Tuning a nanobody against a bacterial phosphoserine phosphatase

The nanobody covers a patch of phosphoserine phosphatase, from an unclassified member of the Elusimicrobiota, where helices and loops flank a short strand. Lysines and arginines give this surface positive charge, while leucine, proline and aromatic side chains offer nonpolar footing. All structures here are predicted, and every outcome is computed from them, not measured.

Target sequence: MTLRLKDRGCRNKELLVRNPIPSTLPPIPCSWAVVSDFDGTITLCDVGDSILLHFDAATKKEIEDSYAFGVNMCEWMRKVFLKLRAPKEKIQAHVLASTRLRNGFKSFPAFCAANSVPFEIASGGIDLYAEPVFSKHRLKAKSFFGKARVAGNGVKITYPFLKKNTLDDFKAHRVLRLRRLGYKVIFCGDGTTDLKAARAADKVFAAKKLFGHCRALGLKATRLKNFHQVRDFLIQEGLKAED

Starting nanobody: EVQLVESGGGLVQPGGSLRLSCAASGRTSSLGTVAWFRQAPGQEREFVAGIYWYGTKGLYADSVRGRFTNSRDNSKNTLYLQMNSLRAEDTAVYYCAAGDEYPPPRRLLDASFAYWGQGTLVTVSS

In silico complex, binder last:
Amino acid sequence: MTLRLKDRGCRNKELLVRNPIPSTLPPIPCSWAVVSDFDGTITLCDVGDSILLHFDAATKKEIEDSYAFGVNMCEWMRKVFLKLRAPKEKIQAHVLASTRLRNGFKSFPAFCAANSVPFEIASGGIDLYAEPVFSKHRLKAKSFFGKARVAGNGVKITYPFLKKNTLDDFKAHRVLRLRRLGYKVIFCGDGTTDLKAARAADKVFAAKKLFGHCRALGLKATRLKNFHQVRDFLIQEGLKAED
Amino acid sequence: EVQLVESGGGLVQPGGSLRLSCAASGRTSSLGTVAWFRQAPGQEREFVAGIYWYGTKGLYADSVRGRFTNSRDNSKNTLYLQMNSLRAEDTAVYYCAAGDEYPPPRRLLDASFAYWGQGTLVTVSS
Repeated sequence: MTLRLKDRGCRNKELLVRNPIPSTLPPIPCSWAVVSDFDGTITLCDVGDSILLHFDAATKKEIEDSYAFGVNMCEWMRKVFLKLRAPKEKIQAHVLASTRLRNGFKSFPAFCAANSVPFEIASGGIDLYAEPVFSKHRLKAKSFFGKARVAGNGVKITYPFLKKNTLDDFKAHRVLRLRRLGYKVIFCGDGTTDLKAARAADKVFAAKKLFGHCRALGLKATRLKNFHQVRDFLIQEGLKAED
Repeated sequence: EVQLVESGGGLVQPGGSLRLSCAASGRTSSLGTVAWFRQAPGQEREFVAGIYWYGTKGLYADSVRGRFTNSRDNSKNTLYLQMNSLRAEDTAVYYCAAGDEYPPPRRLLDASFAYWGQGTLVTVSS
């Protein structure tokens, strides 16, 4: 078996790696993985919208229109955050004062880590507001957020993780990749950009618009009220895997 | 892009101990797995120990189980390999590697480790 290894500054370098799988490796306790959206799913409200309203960078109607079918969320984010005029410190202070986590989430990443359950956050949100939330709640989780730079003439956003994908395709690709690795996948989400990922997942916890979309398409979903529901599902499934 | 820098290699007598460090920088928030590999002269590179970047349980090759311990400093983006009861056959260049995926242990050979350090030499000799 040849494991292809990339080396810094070298293309297509191949190295032979012996199969090191230990004969005494403990059983994998759970074959599930979790992919989750951030805004409206992990947080109760959309943090980006809260910033835009608080600093008068967008009206409520402009935000409502941004959720219309066919709107590219990441392009909306880039365009509207260029209008934001506030220092980084004031933006982040607003985030800390106004952002609430969905019940059960504060302990959920640690639960996943302790039980070898892969957990990923795939978001159209940005590091500007995700970082202070993570710091405040001491959260540690694999995550994909856009990168923001605060300047005197606005906030510039890039999404280097997307490469050429749309956000909804990227979220679905995260689910599908974990499934190809042999996991069953839970997807947690709340919005229209979550629908492709929800269709790809083995289990769906859906809030807000996503729940309605899943029902309309006959896609089975559990209403997401809190992350204890997701933890309890994993416990039930993970205890079976240890058997 | 992620950069990995190993340190802590050196010369040690059989039965001695060393602690290797792997400092990660750059886009570490999306890492899935970090592992130690080693390569002795004339040998294939082999897996030594691994951990999910945001996990708490370590995985070990049989040849090092009970002697080597992975740990992670949550605040410093640093993976450690504590190597105790070292033997001559532990002599190798040790590499830290990281990837964006969560391969199950049985699928480790299917994994792509996209990021590698330059290696640190461990010599166990009288």

Numbering runs sequentially along each chain, with no antibody scheme. In the starting model, the binder's CDR1 and CDR2 meet the target stretch from K140 to F144, and CDR2 also reaches target S116 and Y183. CDR3 lies against target P118, R177, L178, L181 and Y183. Each trial makes replacements in the reference, the best design so far, which at first is the starting nanobody.

Trial 1. Does S112N damage the predicted interface? Binder S112, in CDR3, has no lasting contact with the target.

Result: Yes, predicted binding suffers greatly, and the replacement is dropped. The variant cannot be placed on the target with confidence. Lost contacts do not explain this; the serine may help shape CDR3 in a way the larger asparagine cannot.

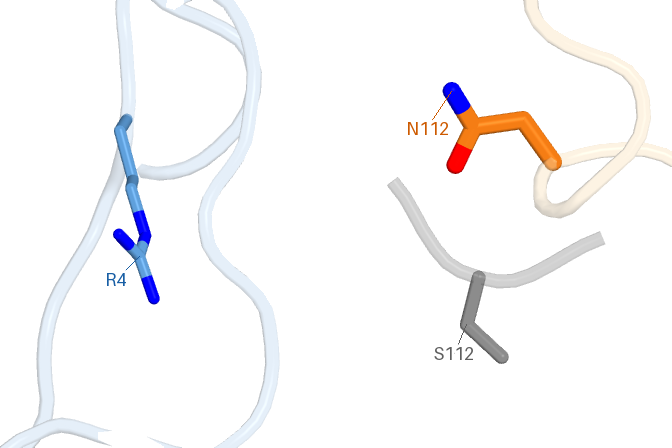
S112N near target R4, with the old side chain in gray, the new one in orange and target residues in blue. These views use one predicted model apiece and draw its polar contacts as dashes; a bond that most other predictions lack is treated as absent in the text.

Trial 2. What does G55N do to the binder's expected affinity? Binder G55, in CDR2, only grazes target A113.

Result: It lowers expected affinity sharply, and G55 stays. No dependable binding arrangement emerges. Glycine permits tight turns and takes almost no room, so asparagine may strain the loop or crowd the neighboring target helix.

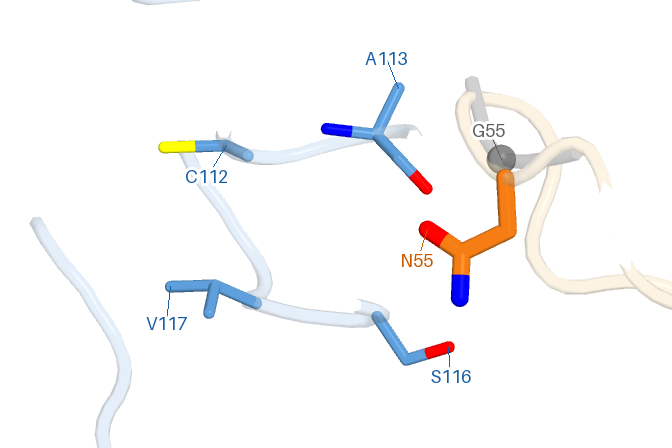
G55N, with the variant laid onto the earlier design's pose, beside target C112, A113, S116 and V117.

Trial 3. Is Y52N deleterious to modelled binding? Binder Y52, in CDR2, rests against target S116 and hydrogen-bonds to target Y183.

Result: Yes, it is predicted to be strongly deleterious, so the reference stands. The position of the variant on the target becomes uncertain. Asparagine can form hydrogen bonds, but it probably lacks the reach and broad surface that let tyrosine span these partners.

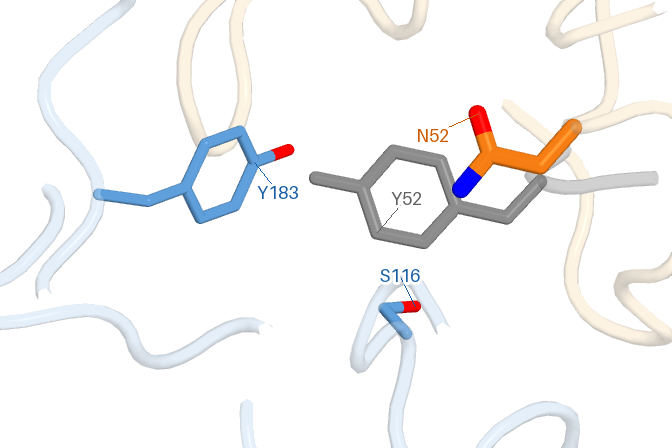
Y52N with target S116 and Y183.

Trial 4. If the F113D variant were built, would it beat the reference at binding? Binder F113, in CDR3, lightly brushes target L5 and K6.

Result: Probably not; it is predicted to fall far short and is set aside. The model finds no convincing complex. Such faint contacts hardly account for the loss. A phenylalanine near the end of CDR3 often anchors the loop to the nanobody's own framework, a job that suits a charged aspartate poorly.

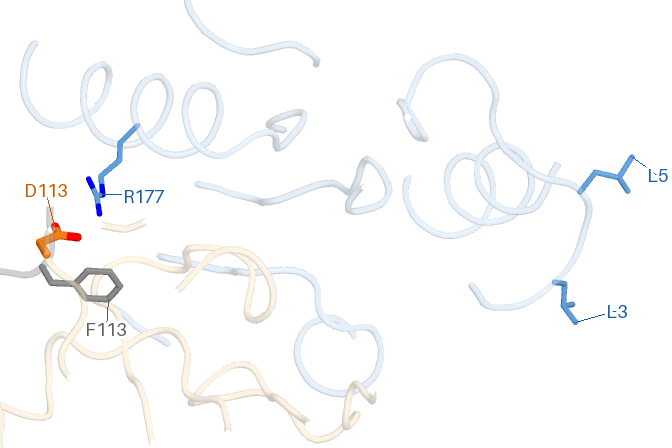
F113D with target L3, L5 and R177.

Trial 5. Is predicted binding preserved, improved or reduced following L108I? Binder L108, in CDR3, makes no consistent contact with the target.

Result: It is preserved, about level in the prediction, and the reference keeps L108. Isoleucine also stays off the target. The binder shifts, losing the hydrogen bond from its N74 backbone to target K140 and the contact of its Y102 with target E120. Exchanging similar hydrophobic side chains seems tolerable here, and those particular contacts appear dispensable.

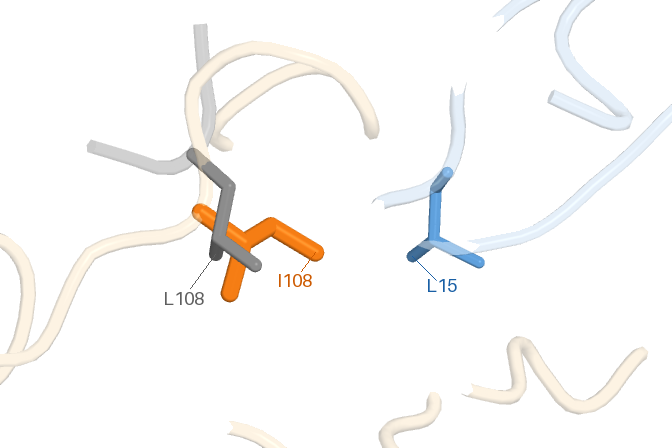
L108I near target L15, with the old binder laid onto the new pose.

Trial 6. Does L31Y+Y52R harm the modelled interface? Binder L31, in CDR1, just reaches target K142, while binder Y52 lies against target S116 and hydrogen-bonds to target Y183.

Result: Yes, modelled binding deteriorates severely, and neither replacement is kept. The variant has no reliable placement. Arginine removes the ring at position 52 and brings positive charge toward an already basic surface. That is a plausible cause, but its effect cannot be separated from that of L31Y.

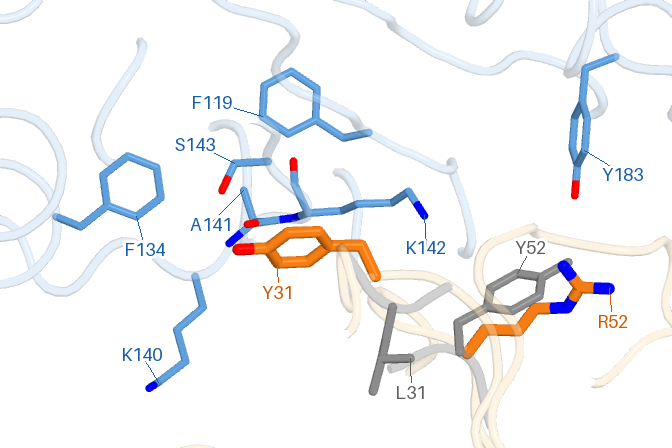
Y52R and L31Y, with the variant laid onto the earlier design's pose, among target F119, F134, K140 to S143 and Y183.

Trial 7. What does D100L do to predicted affinity? Binder D100, in CDR3, hydrogen-bonds through its backbone to target K142.

Result: It plainly lowers predicted affinity, so D100 remains. Leucine keeps the backbone bond, but the binder moves. Binder D62 now touches target T24, and binder E101 gains a salt bridge to target R174. Meanwhile binder Y102 leaves target E120, binder P104 leaves target Y183, and binder R107 loses its hydrogen bond to the backbone of target L181. An acidic side chain probably suits this basic neighborhood better than a greasy one.

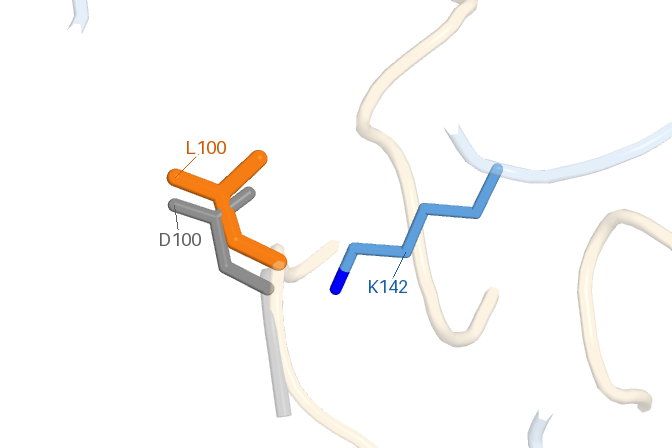
D100L with target K142.

Trial 8. Is L31F deleterious to predicted binding? Binder L31, in CDR1, makes only glancing contact with target K142.

Result: No, it is predicted to be advantageous, and this variant becomes the reference. Phenylalanine likewise only skims target K142. As the binder shifts, its D100 gains a salt bridge and a backbone hydrogen bond to target R174. Binder Y52 loses its contacts with target S116 and Y183, and binder N74 its bond to target K140. The benefit seems indirect, perhaps arising from better charge pairing in the new position.

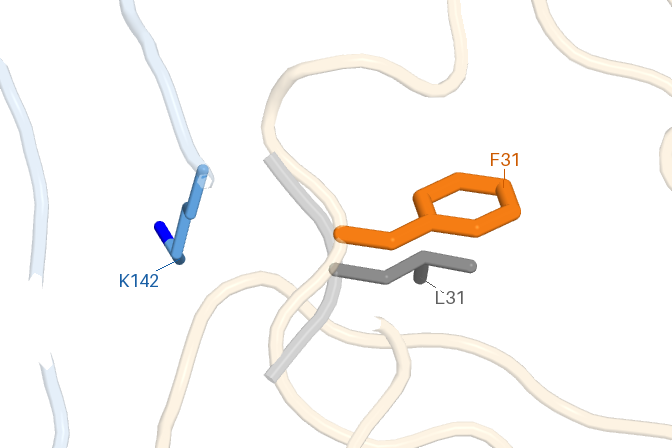
L31F with target K142.

Trial 9. Would a Y102S+S112N variant outdo the reference at binding? Binder Y102, in CDR3, sits against target P118 and K142, and its backbone hydrogen-bonds to target Y183. Binder S112 has no regular partner on the target.

Result: Probably not; the prediction puts it far behind, and both replacements are discarded. Serine at 102 keeps the contact with target P118 and the backbone bond, but no longer lies against target K142. N112 stays clear of the target, and the shifted binder loses the bonds between its D100 and target R174. Removing the ring may be costly, but S112N alone did great harm in trial 1, so Y102S cannot be assigned the blame.

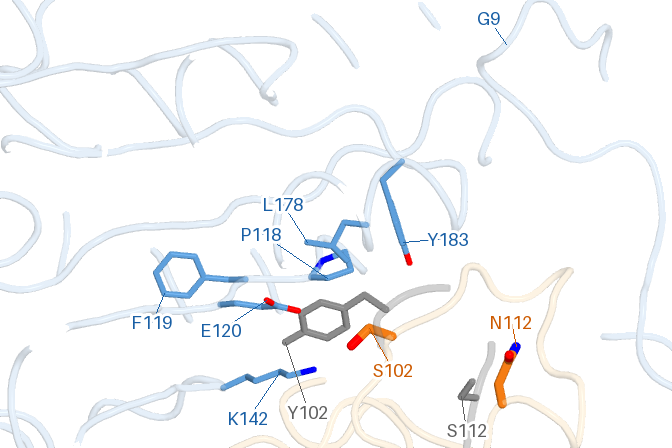
Y102S and S112N with target residues including P118, E120, K142, L178 and Y183.

Trial 10. Following S29L+K57G, is modelled binding preserved, improved or reduced? Binder S29, in CDR1, shares a backbone-to-backbone hydrogen bond with target S143. Binder K57, in CDR2, has slight contact with target S116.

Result: It is greatly reduced in the prediction, and the reference is unchanged. No trustworthy arrangement of the complex is found. Leucine could crowd the close approach of the backbones, or glycine could loosen CDR2; this trial cannot tell the two apart.

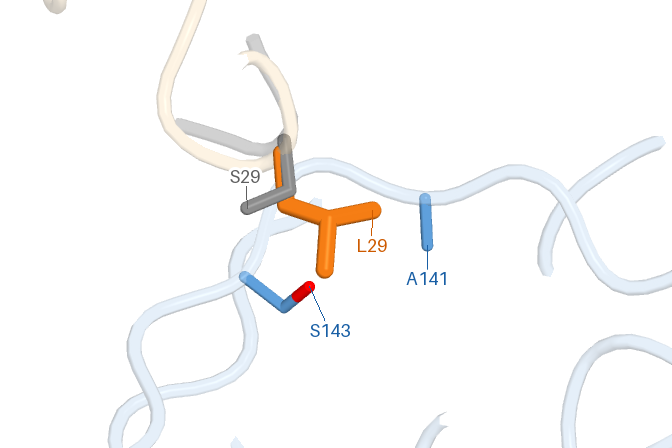
S29L with target A141 and S143.

Trial 11. Does P103L+L109D damage the predicted interface? Both positions are in CDR3, where binder P103 grazes target L181 and Y183 and binder L109 has no persistent target contact.

Result: No, predicted binding benefits, and both replacements join F31 in the new reference. L103 touches the same residues just as lightly, and D109 stays off the target. Elsewhere, the repositioned binder regains the hydrogen bond from its Y52 to target Y183. Binder E101 forms a salt bridge with target R174 as binder D100 loses its bonds there. Binder Y102 gains a hydrogen bond to the backbone of target F119, while binder P104 leaves target Y183. Releasing a rigid proline or making position 109 polar may let CDR3 settle differently, but neither replacement can be credited alone.

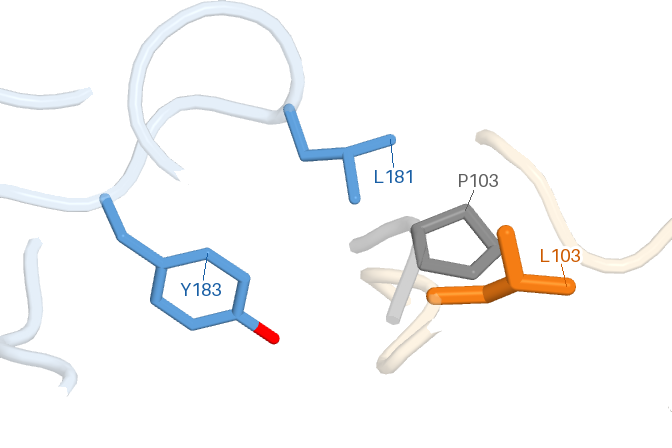
P103L with target L181 and Y183.

Trial 12. What does Y52L do to expected affinity? In the reference, binder Y52 lies against target S116 and P118 and hydrogen-bonds to target Y183.

Result: It clearly lowers expected affinity, and Y52 is retained. Leucine still touches target S116 but loses target P118 and Y183. The shift restores the bond from the binder's N74 backbone to target K140, which is not enough to compensate. Together with Y52N, this suggests that the site favors tyrosine's combination of a ring and a far-reaching hydroxyl.

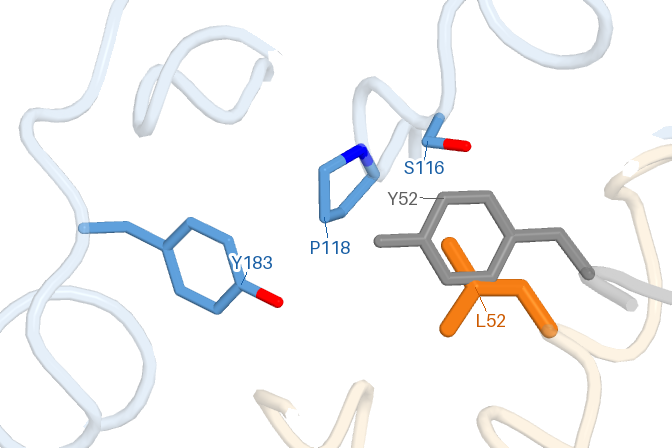
Y52L with target S116, P118 and Y183.

Trial 13. Is Y54D deleterious to modelled binding? Binder Y54, in CDR2, lies along target K140, A141 and K142.

Result: Yes, it is predicted to be highly deleterious, and Y54 stays. The model can no longer seat the binder with confidence. Aspartate might seem a natural partner for lysines, but the ring probably provides broad contact with their hydrocarbon stems and the alanine, which a short acid cannot match.

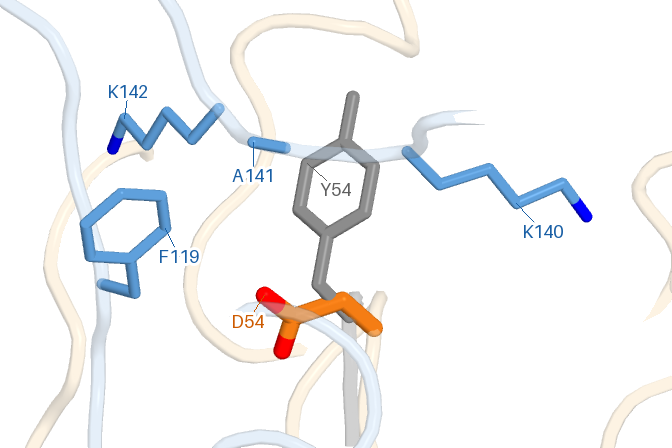
Y54D with target F119, K140, A141 and K142.

Trial 14. If the F31L variant were built, would it beat the reference at binding? Binder F31, in CDR1, only brushes target K142, and this replacement restores the starting residue.

Result: Most likely yes; it is predicted to bind better and becomes the reference. Leucine touches target K142 just as faintly. The binder shifts, bringing its E101 near the like-charged target E120, so the contacts do not explain the gain. Since the opposite replacement helped in trial 8, the preference at position 31 appears to depend on the CDR3 replacements made in between.

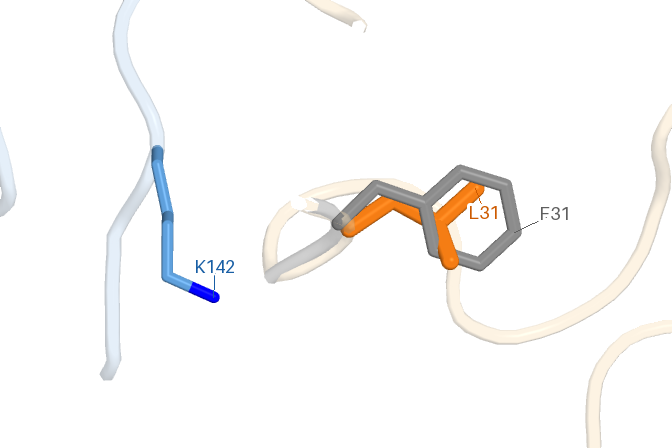
F31L with target K142.

The design from trial 14 is the best overall. It differs from the start only by P103L+L109D, yet its predicted binding is far better and its interface is modelled with confidence.

Final nanobody: EVQLVESGGGLVQPGGSLRLSCAASGRTSSLGTVAWFRQAPGQEREFVAGIYWYGTKGLYADSVRGRFTNSRDNSKNTLYLQMNSLRAEDTAVYYCAAGDEYLPPRRLDDASFAYWGQGTLVTVSS

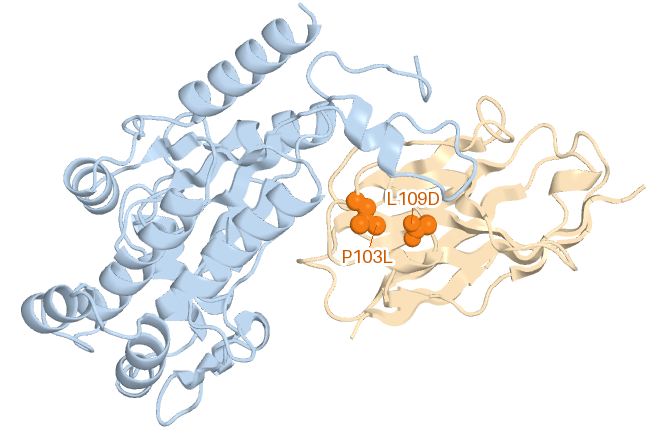
The whole final complex, with the target in pale blue, the binder in pale orange and the side chains that differ from the start as orange spheres.

What does this target want from a binder? The predictions favor tyrosines at binder positions 52 and 54, the first reaching target S116 and Y183 and the second covering target K140 to K142. Binder Y102 also sits centrally, against target P118, F119, K142 and L178, although it was never replaced alone. Acidic D100 and E101 suit the basic patch, with binder E101 pairing with target R174 and R177. Backbone hydrogen bonds from binder S29, S30, T56 and D100 complete the fit at target S143, K142 and A113.

Around these contacts, the predictions favor binder G55, S112 and F113, and L103 together with D109, in which setting leucine is preferred to phenylalanine at 31. They disfavor shrinking the CDR2 tyrosines, putting leucine in place of binder D100, or trading the ring at 54 for a negative charge. They also warn against treating positions that hardly touch the target as free to change, since several of the largest predicted losses arise there.